Designing a nanobody against the sulfurtransferase TusA

Target, TusA from Gammaproteobacteria: MTTHTLDARRLLCPMPVIKLQNLVKNCQSGDRIEITCTDPGTQQDIPMWCKIFKHEVSIVSENNSEWLFVIIVN

Starting nanobody, numbered sequentially along the chain: EVQLQASGGGLVQPGGSLRLSCAASGINFRSHSVSWYRQAPGKQREVVATIFASGSIVYQDSVEGRFTISRDMAKNTVYLQMNSLKPEDTAVYFCNALLVKGLPTDYWGQGTQVTVSS

A model of the two together, with the target as the first chain:
């Protein structure tokens, strides 16, 4: 299990999802991704993308218009 | 009752174009993400393109620049315009609608065959 960090602050949707998709290509099942976002649209799009690809996802923190998502790769 | 109707498949030559349609009843695409999947013989089903309820769009690398997903909210229909088709695009194409909130319940349309061959 490896933890990956992705800074997607100041990016507008769909860009955070695109970057997440590209990162996941280099991940193995069970890897952890921590992605930080500032576009409020990511609260809908990141979890939805995770559902489509069967990844686990949670919002770990929500602070000063920054959202941290933790994703466990399927 | 929720129904998704996928259509528009066919036989085309390499470099050709097709437009797939996924018409829905019983759901409103405003509250669902819609994805096109494909499955070639002997391969696993894969996501090709997604349009989120928000309107954001994401493509698989192998089709980006060639395929365009769009939706018509008035007709409650999602389209996949496929240009510059290659033999490797040959597959059964399925549409899938996934609810934004609530249980992870999704709906599948019947497949439509796309064959790219000379």
């Amino acid at each position: 299990m490896t933890t990956h960090t992705l800074d997607a602050r100041r990016l507008l949707c769909p860009m955070p999802v695109i970057k997440l998709q590209n990162l996941v290509k280099n991940c193995q099942s069970g890897d952890r991704i921590e992605i930080t976002c500032t576009d409020p649209g990511t609260q809908q799009d990141i979890p939805m993308w995770c559902k489509i690809f069967k990844h686990e996802v949670s919002i770990v923190s929500e602070n000063n218009s920054e959202w941290l998502f933790v994703i466990i790769v399927n | 009752e929720v129904q998704l109707q996928a259509s528009g498949g066919g036989l085309v030559q390499p470099g050709g174009s097709l437009r797939l349609s996924c018409a829905a009843s019983g759901i409103n695409f405003r509250s669902h993400s819609v994805s096109w999947y494909r499955q070639a013989p002997g391969k696993q089903r894969e996501v090709v393109a997604t349009i989120f309820a928000s309107g954001s769009i994401v493509y698989q690398d192998s089709v980006e620049g060639r395929f365009t997903i769009s939706r018509d909210m008035a007709k409650n229909t999602v389209y996949l315009q496929m240009n510059s088709l290659k033999p490797e695009d040959t597959a059964v194409y399925f549409c899938n609608a996934l609810l934004v909130k609530g249980l992870p319940t999704d709906y599948w349309g019947q497949g439509t065959q796309v064959t790219v061959s000379s």

Every structure and binding change here comes from a model's predictions, and none has been measured.

Design 1. Two mutations go into CDR2: F to D at position 52 and S to Y at position 56. In the starting nanobody, our first incumbent, F52 rests against the target's M48 and W49, while S56 touches P14 and hydrogen bonds to D45. The pair is computed to be highly unfavorable, with no reliable binding pose. Putting a negative charge in place of a ring beside a hydrophobic patch is a plausible cause, though the bulky tyrosine could contribute.

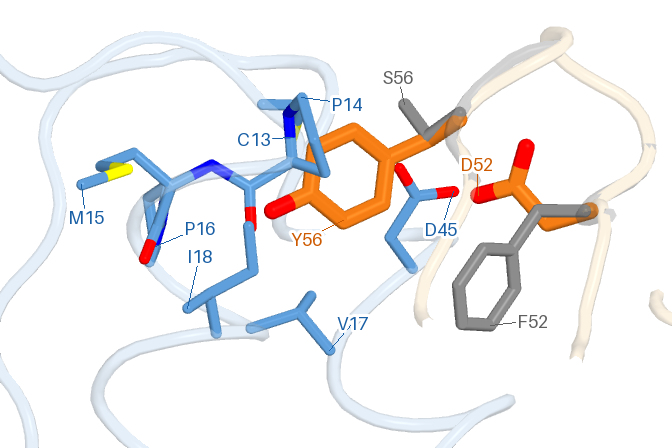
F to D at 52 and S to Y at 56 on the earlier pose, with old side chains gray, new ones orange and target residues, including P14, V17 and D45, blue. Throughout, dashed lines are the polar contacts of just the one model drawn; the text goes by what most predictions agree on, which may be fewer bonds.

Design 2. Next come V to I at position 58 in CDR2 and L to I at position 98 in CDR3. V58 contacts the target's V17, and L98 lies against M48, K51 and I52. By the model, this design is more likely to bind, and it becomes the incumbent. I58 reaches I18 as well as V17, while I98 keeps M48 and K51 but gives up I52. The extra carbon at 58 may cover the hydrophobic helix surface better, but neither mutation is tested alone.

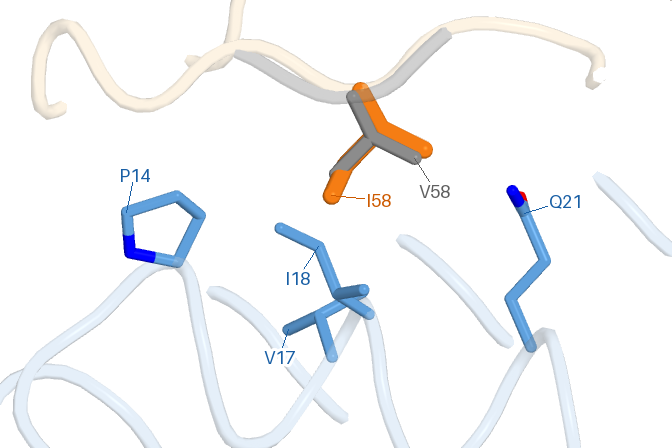
V to I at 58, beside the target's V17, I18 and Q21.

Design 3. This one takes S to W at position 35 in CDR1 and I to F at position 98. S35 only grazes the target's I52, whereas I98 sits on M48 and K51. The change is computed to be strongly unfavorable, and the model cannot place the nanobody with confidence. There may be too little room for the new aromatic rings against this helix.

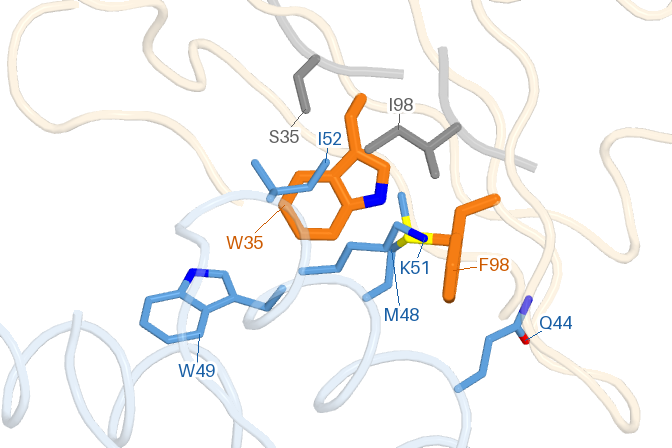
S to W at 35 and I to F at 98, with the target's M48, K51 and I52.

Design 4. The mutations are I to K at position 57 in CDR2 and D to E at position 106 in CDR3. I57 brushes the target's P14, and D106 has no consistent partner. Together they are computed to be favorable, so both carry forward. K57 and E106 touch no more than their predecessors did, and the nanobody's S56 loses its hydrogen bond to D45. The contacts do not explain this gain.

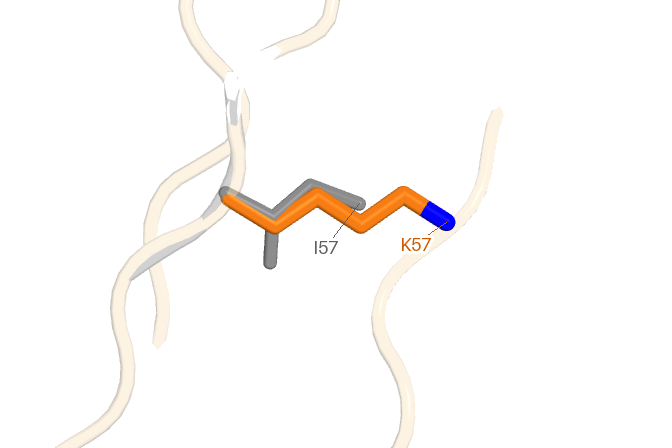
I to K at 57, with no target residue near enough to draw.

Design 5. CDR2 receives F to K at position 52, A to L at position 53 and K to Y at position 57. The incumbent's F52 lies against the target's D45, M48 and W49, while A53 and K57 just skim Q44 and P14, respectively. The result is far less likely to bind, by the model, and has no dependable pose. Lysine might seem a good partner for D45, but it probably cannot replace the ring against M48 and W49. The other mutations may share the blame.

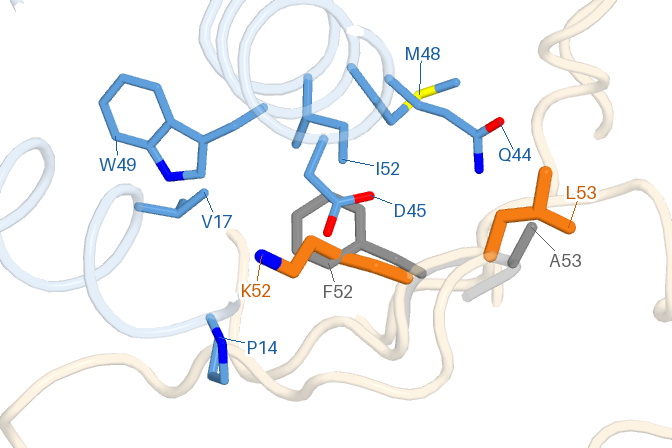
F to K at 52 and A to L at 53 on the earlier pose, near the target's D45, M48 and W49.

Design 6. Here we have F to L at position 29 in CDR1, S to T at position 54 in CDR2 and V to A at position 100 in CDR3. F29 makes no lasting contact, S54 hydrogen bonds to the target's D45, and V100 touches Q44. The model rates this design more likely to bind, and it takes over as incumbent. T54 keeps the hydrogen bond and adds packing against Q44 and D45, and S56 regains its bond to D45. L29 has no steady partner, and A100 only grazes M48. Threonine plausibly helps by adding a methyl while keeping the hydroxyl, although the credit belongs to the set.

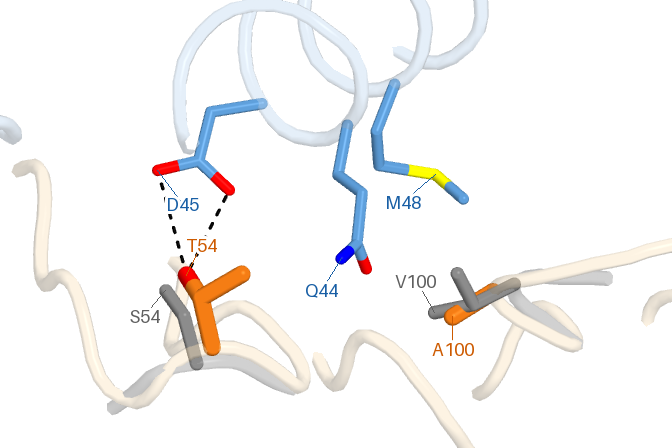
S to T at 54 and V to A at 100, with the target's Q44, D45 and M48.

Design 7. The mutations are S to G at position 56 and K to A at position 57. S56 contacts the target's P14 and bonds to D45, while K57 is at the fringe of P14. The change is computed to be about neutral, so the incumbent stays. Both new residues merely brush P14, but F52 picks up the target's V17 and I58 picks up W49. That packing may offset the missing hydroxyl, whose hydrogen bond appears dispensable.

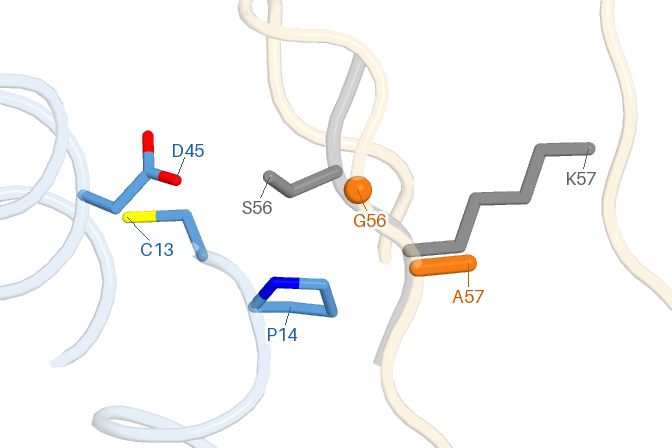
S to G at 56 and K to A at 57, near the target's C13, P14 and D45.

Design 8. Now try S to N at position 33 in CDR1 and F to N at position 52. Both original residues touch the target's M48, and F52 also meets D45 and W49. This design is much less likely to bind, by the model, which finds no convincing pose. Polar amides are probably poor neighbors for the methionine, and losing the ring would leave W49 less covered.

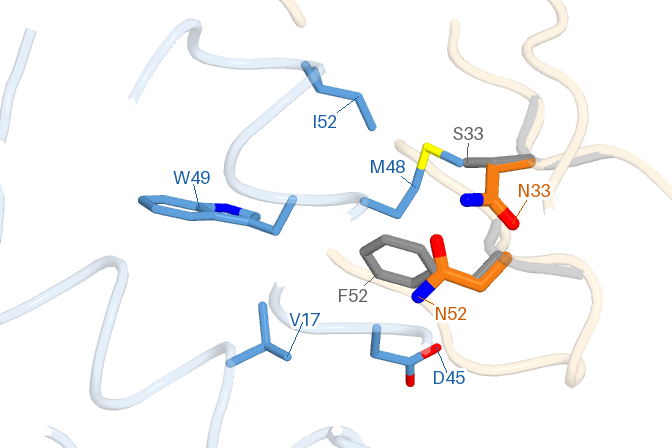
S to N at 33 and F to N at 52 on the earlier pose, around the target's M48 and W49.

Design 9. This combines T to R at position 50 and T to S at position 54, both in CDR2, with P to W at position 104 in CDR3. T50 lightly touches the target's I52, T54 engages Q44 and D45, and P104 leans on K51. The combination is computed to be very unfavorable, leaving no trustworthy pose. Serine at 54 supported a pose in earlier designs, so I suspect crowding by the arginine or tryptophan.

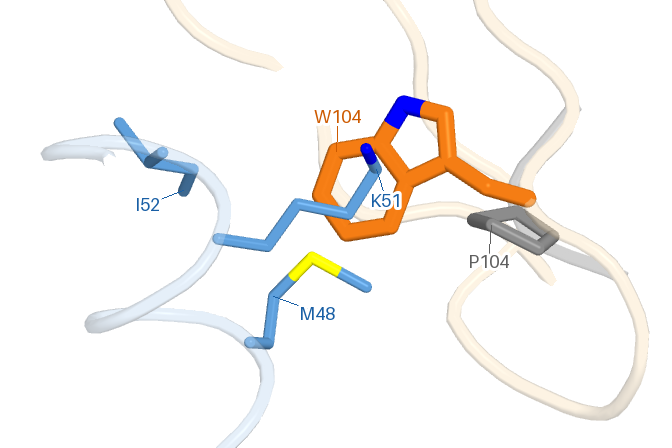
P to W at 104 on the earlier pose, beside the target's M48, K51 and I52.

Design 10. CDR3 gets L to M at position 103 and P to E at position 104. L103 has no stable contact, while P104 rests on the target's K51. The pair is computed to be favorable and gives us a new incumbent. M103 lies across P47, M48 and K51, and also makes a backbone hydrogen bond with K51. E104 has no steady partner, so a salt bridge to K51 is not the apparent explanation. Flexible methionine may fit this helix surface better, or removing proline may let the loop settle there.

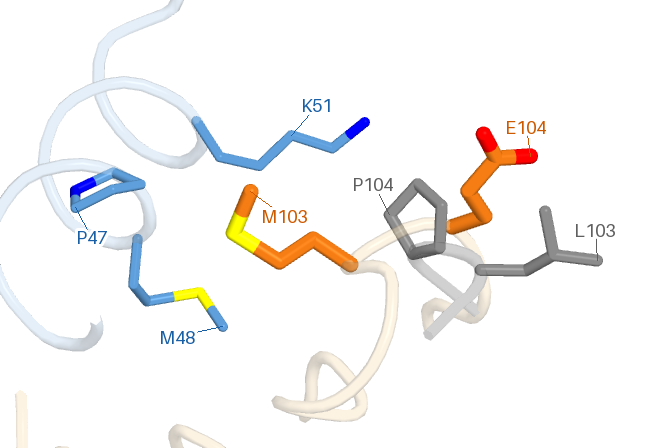
L to M at 103 and P to E at 104, with the old binder laid onto the new pose near the target's P47, M48 and K51.

Design 11. Two reversions, I to V at position 58 and I to L at position 98, accompany A to Q at position 100. I58 covers the target's V17 and I18, I98 contacts M48, and A100 skims M48. By the model, binding becomes less likely, and the incumbent holds. Q100 gains packing on M48 and a hydrogen bond to the Q44 backbone, and L98 touches M48 and K51. However, V58 loses I18, and M103 loses P47, M48 and its backbone bond to K51. The losses seem to outweigh the gains.

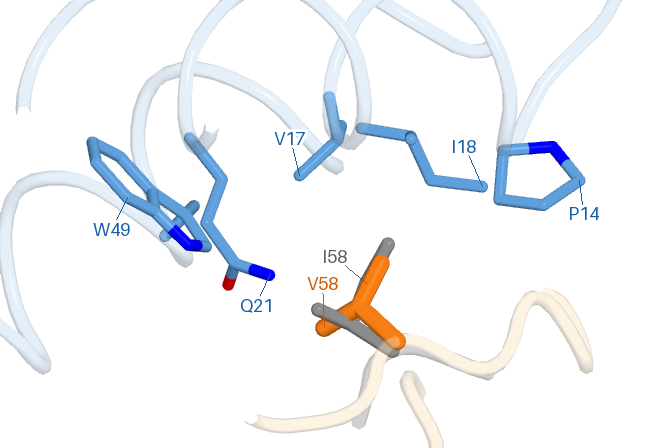
I to V at 58, with the target's V17, I18 and W49.

Design 12. The mutations are I to P at position 58 and L to M at position 99 in CDR3. I58 sits against the target's V17 and I18, whereas L99 hardly reaches M48. The design is computed to be severely unfavorable, with no credible pose. Proline is the likelier culprit, since it restricts the backbone and could disturb the neighboring Y59, whose backbone bonds to the target's Q21.

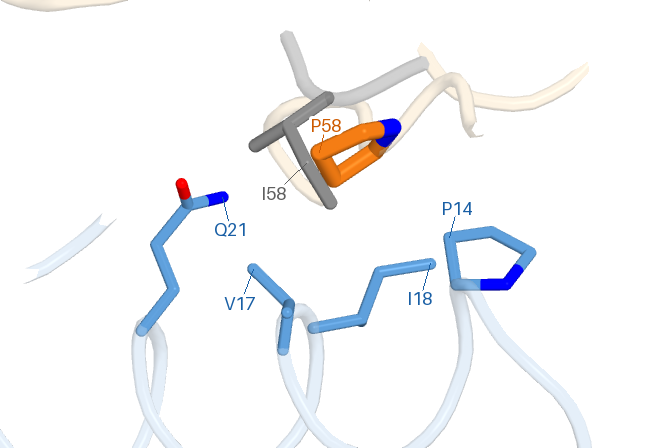
I to P at 58, near the target's V17, I18 and Q21.

Design 13. This design makes S to R at position 56 and Y to S at position 59, both in CDR2. S56 meets the target's P14 and D45, and Y59 has its backbone bond to Q21. It is less likely to bind, by the model, and is not kept. R56 moves over to C13, touching it and hydrogen bonding to its backbone. S59 retains the Q21 bond, and I58 gains Q21, but T54 loses its packing on D45. The long arginine may nudge CDR2 away from D45, though losing the tyrosine could also matter.

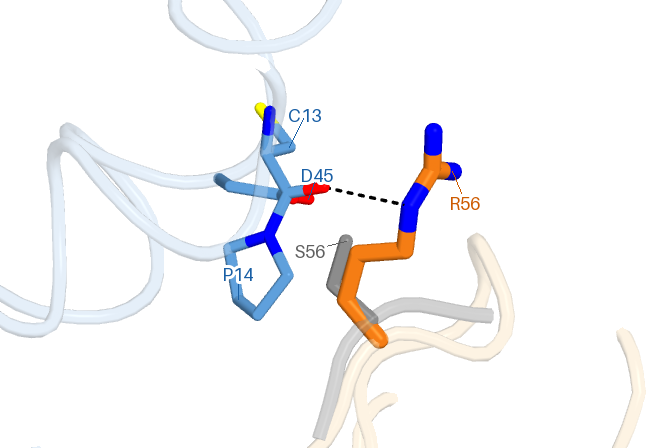
S to R at 56, with the target's C13, P14 and D45.

Design 14. Next are S to L at position 33 and I to A at position 98, where both incumbent residues contact the target's M48. The model makes this design far less likely to bind and settles on no clear pose. Leucine may crowd M48 from one side while alanine leaves a gap on another.

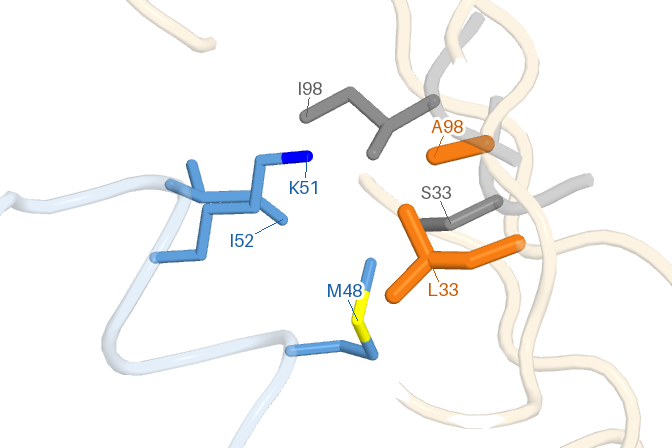
S to L at 33 and I to A at 98, around the target's M48, K51 and I52.

Design 15. Here S to Y at position 33 is paired with S to R at position 56. S33 touches the target's M48, and S56 contacts P14 and D45. The pair is computed to be highly unfavorable, and the pose becomes uncertain. R56 still allowed a pose in design 13, which points toward tyrosine being too large at 33.

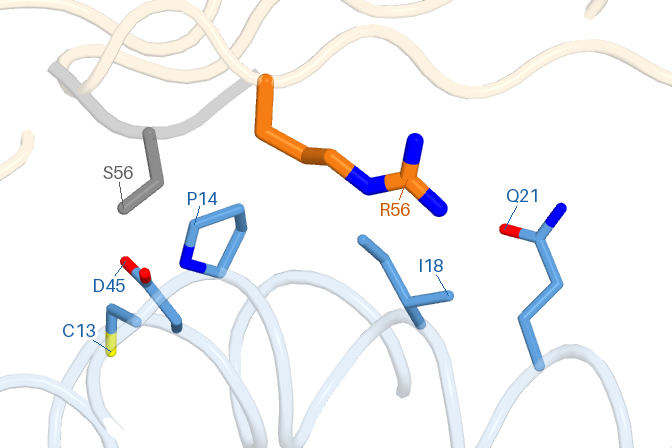
S to R at 56, near the target's P14, I18 and D45.

Design 16. The mutations are S to Y at position 35 and S to I at position 56. S35 just brushes the target's I52, while S56 sits by P14 and bonds to D45. Binding is much less likely, by the model, and no pose is well supported. As in design 3, an aromatic at 35 may not fit. Branched, nonpolar isoleucine could also sit badly beside D45.

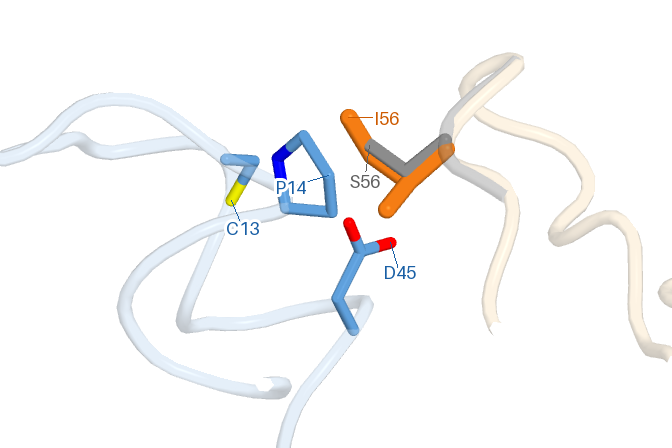
S to I at 56 on the earlier pose, with the target's C13, P14 and D45.

Design 17. This takes S to H at position 56 and I to F at position 98. S56 contacts the target's P14 and D45, and I98 rests on M48. The outcome is computed to be strongly unfavorable, and the nanobody shifts position. H56 touches P14 and I18, while F98 meets P47, M48 and K51 and makes a backbone hydrogen bond with Q44. S33 gains a bond to Q44, and T50 and F52 gain packing on I52. But framework residue V47 loses the target's F53, and T54 loses its packing on Q44 and D45. The larger rings seem to force a poorer overall fit despite their new contacts.

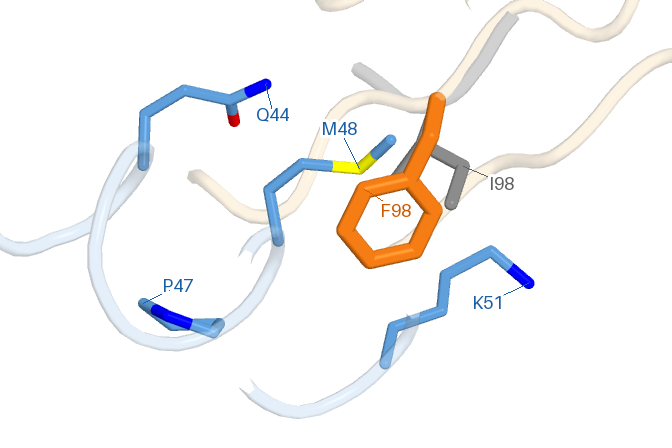
I to F at 98, with the old binder laid onto the new pose near the target's Q44, P47, M48 and K51.

The best overall is design 10, which carries the mutations from designs 2, 4, 6 and 10. It has a confidently predicted interface and, by the model, is far more likely to bind than the starting nanobody.

Final sequence: EVQLQASGGGLVQPGGSLRLSCAASGINLRSHSVSWYRQAPGKQREVVATIFATGSKIYQDSVEGRFTISRDMAKNTVYLQMNSLKPEDTAVYFCNAILAKGMETEYWGQGTQVTVSS

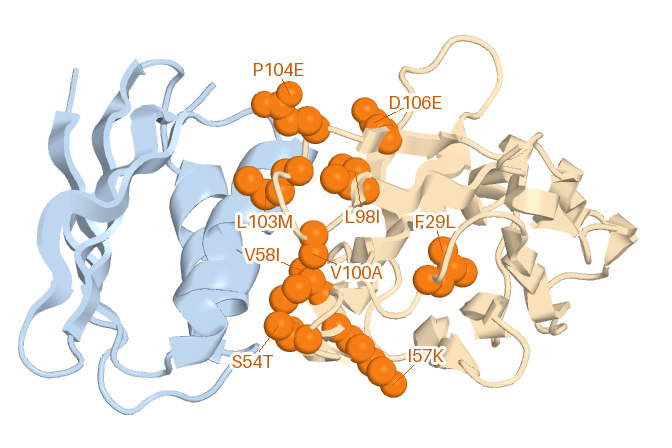
The final complex, with TusA pale blue, the nanobody pale orange and side chains that differ from the start as orange spheres.

So what does TusA want? The predictions favor close, mostly hydrophobic packing around its M48. On the nanobody, that means a small serine at 33, phenylalanine at 52 reaching to the target's W49, a medium aliphatic such as isoleucine at 98, and methionine at 103 spanning the target's P47, M48 and K51. Isoleucine at 58 covers the target's V17 and I18, and framework V47 covers its I52 and F53.

For the polar contacts, the predictions favor threonine at 54 against the target's D45, and serine at 56, where glycine is also tolerated. The nanobody's Y59 backbone bonds to the target's Q21, and its framework D61 forms a salt bridge with K25.

They disfavor designs with charged or polar replacements for F52, larger residues at 33, 35 or 56, phenylalanine or alanine at 98, and proline at 58. Those mutations all came in combinations, so read them as warnings about individual positions rather than proof.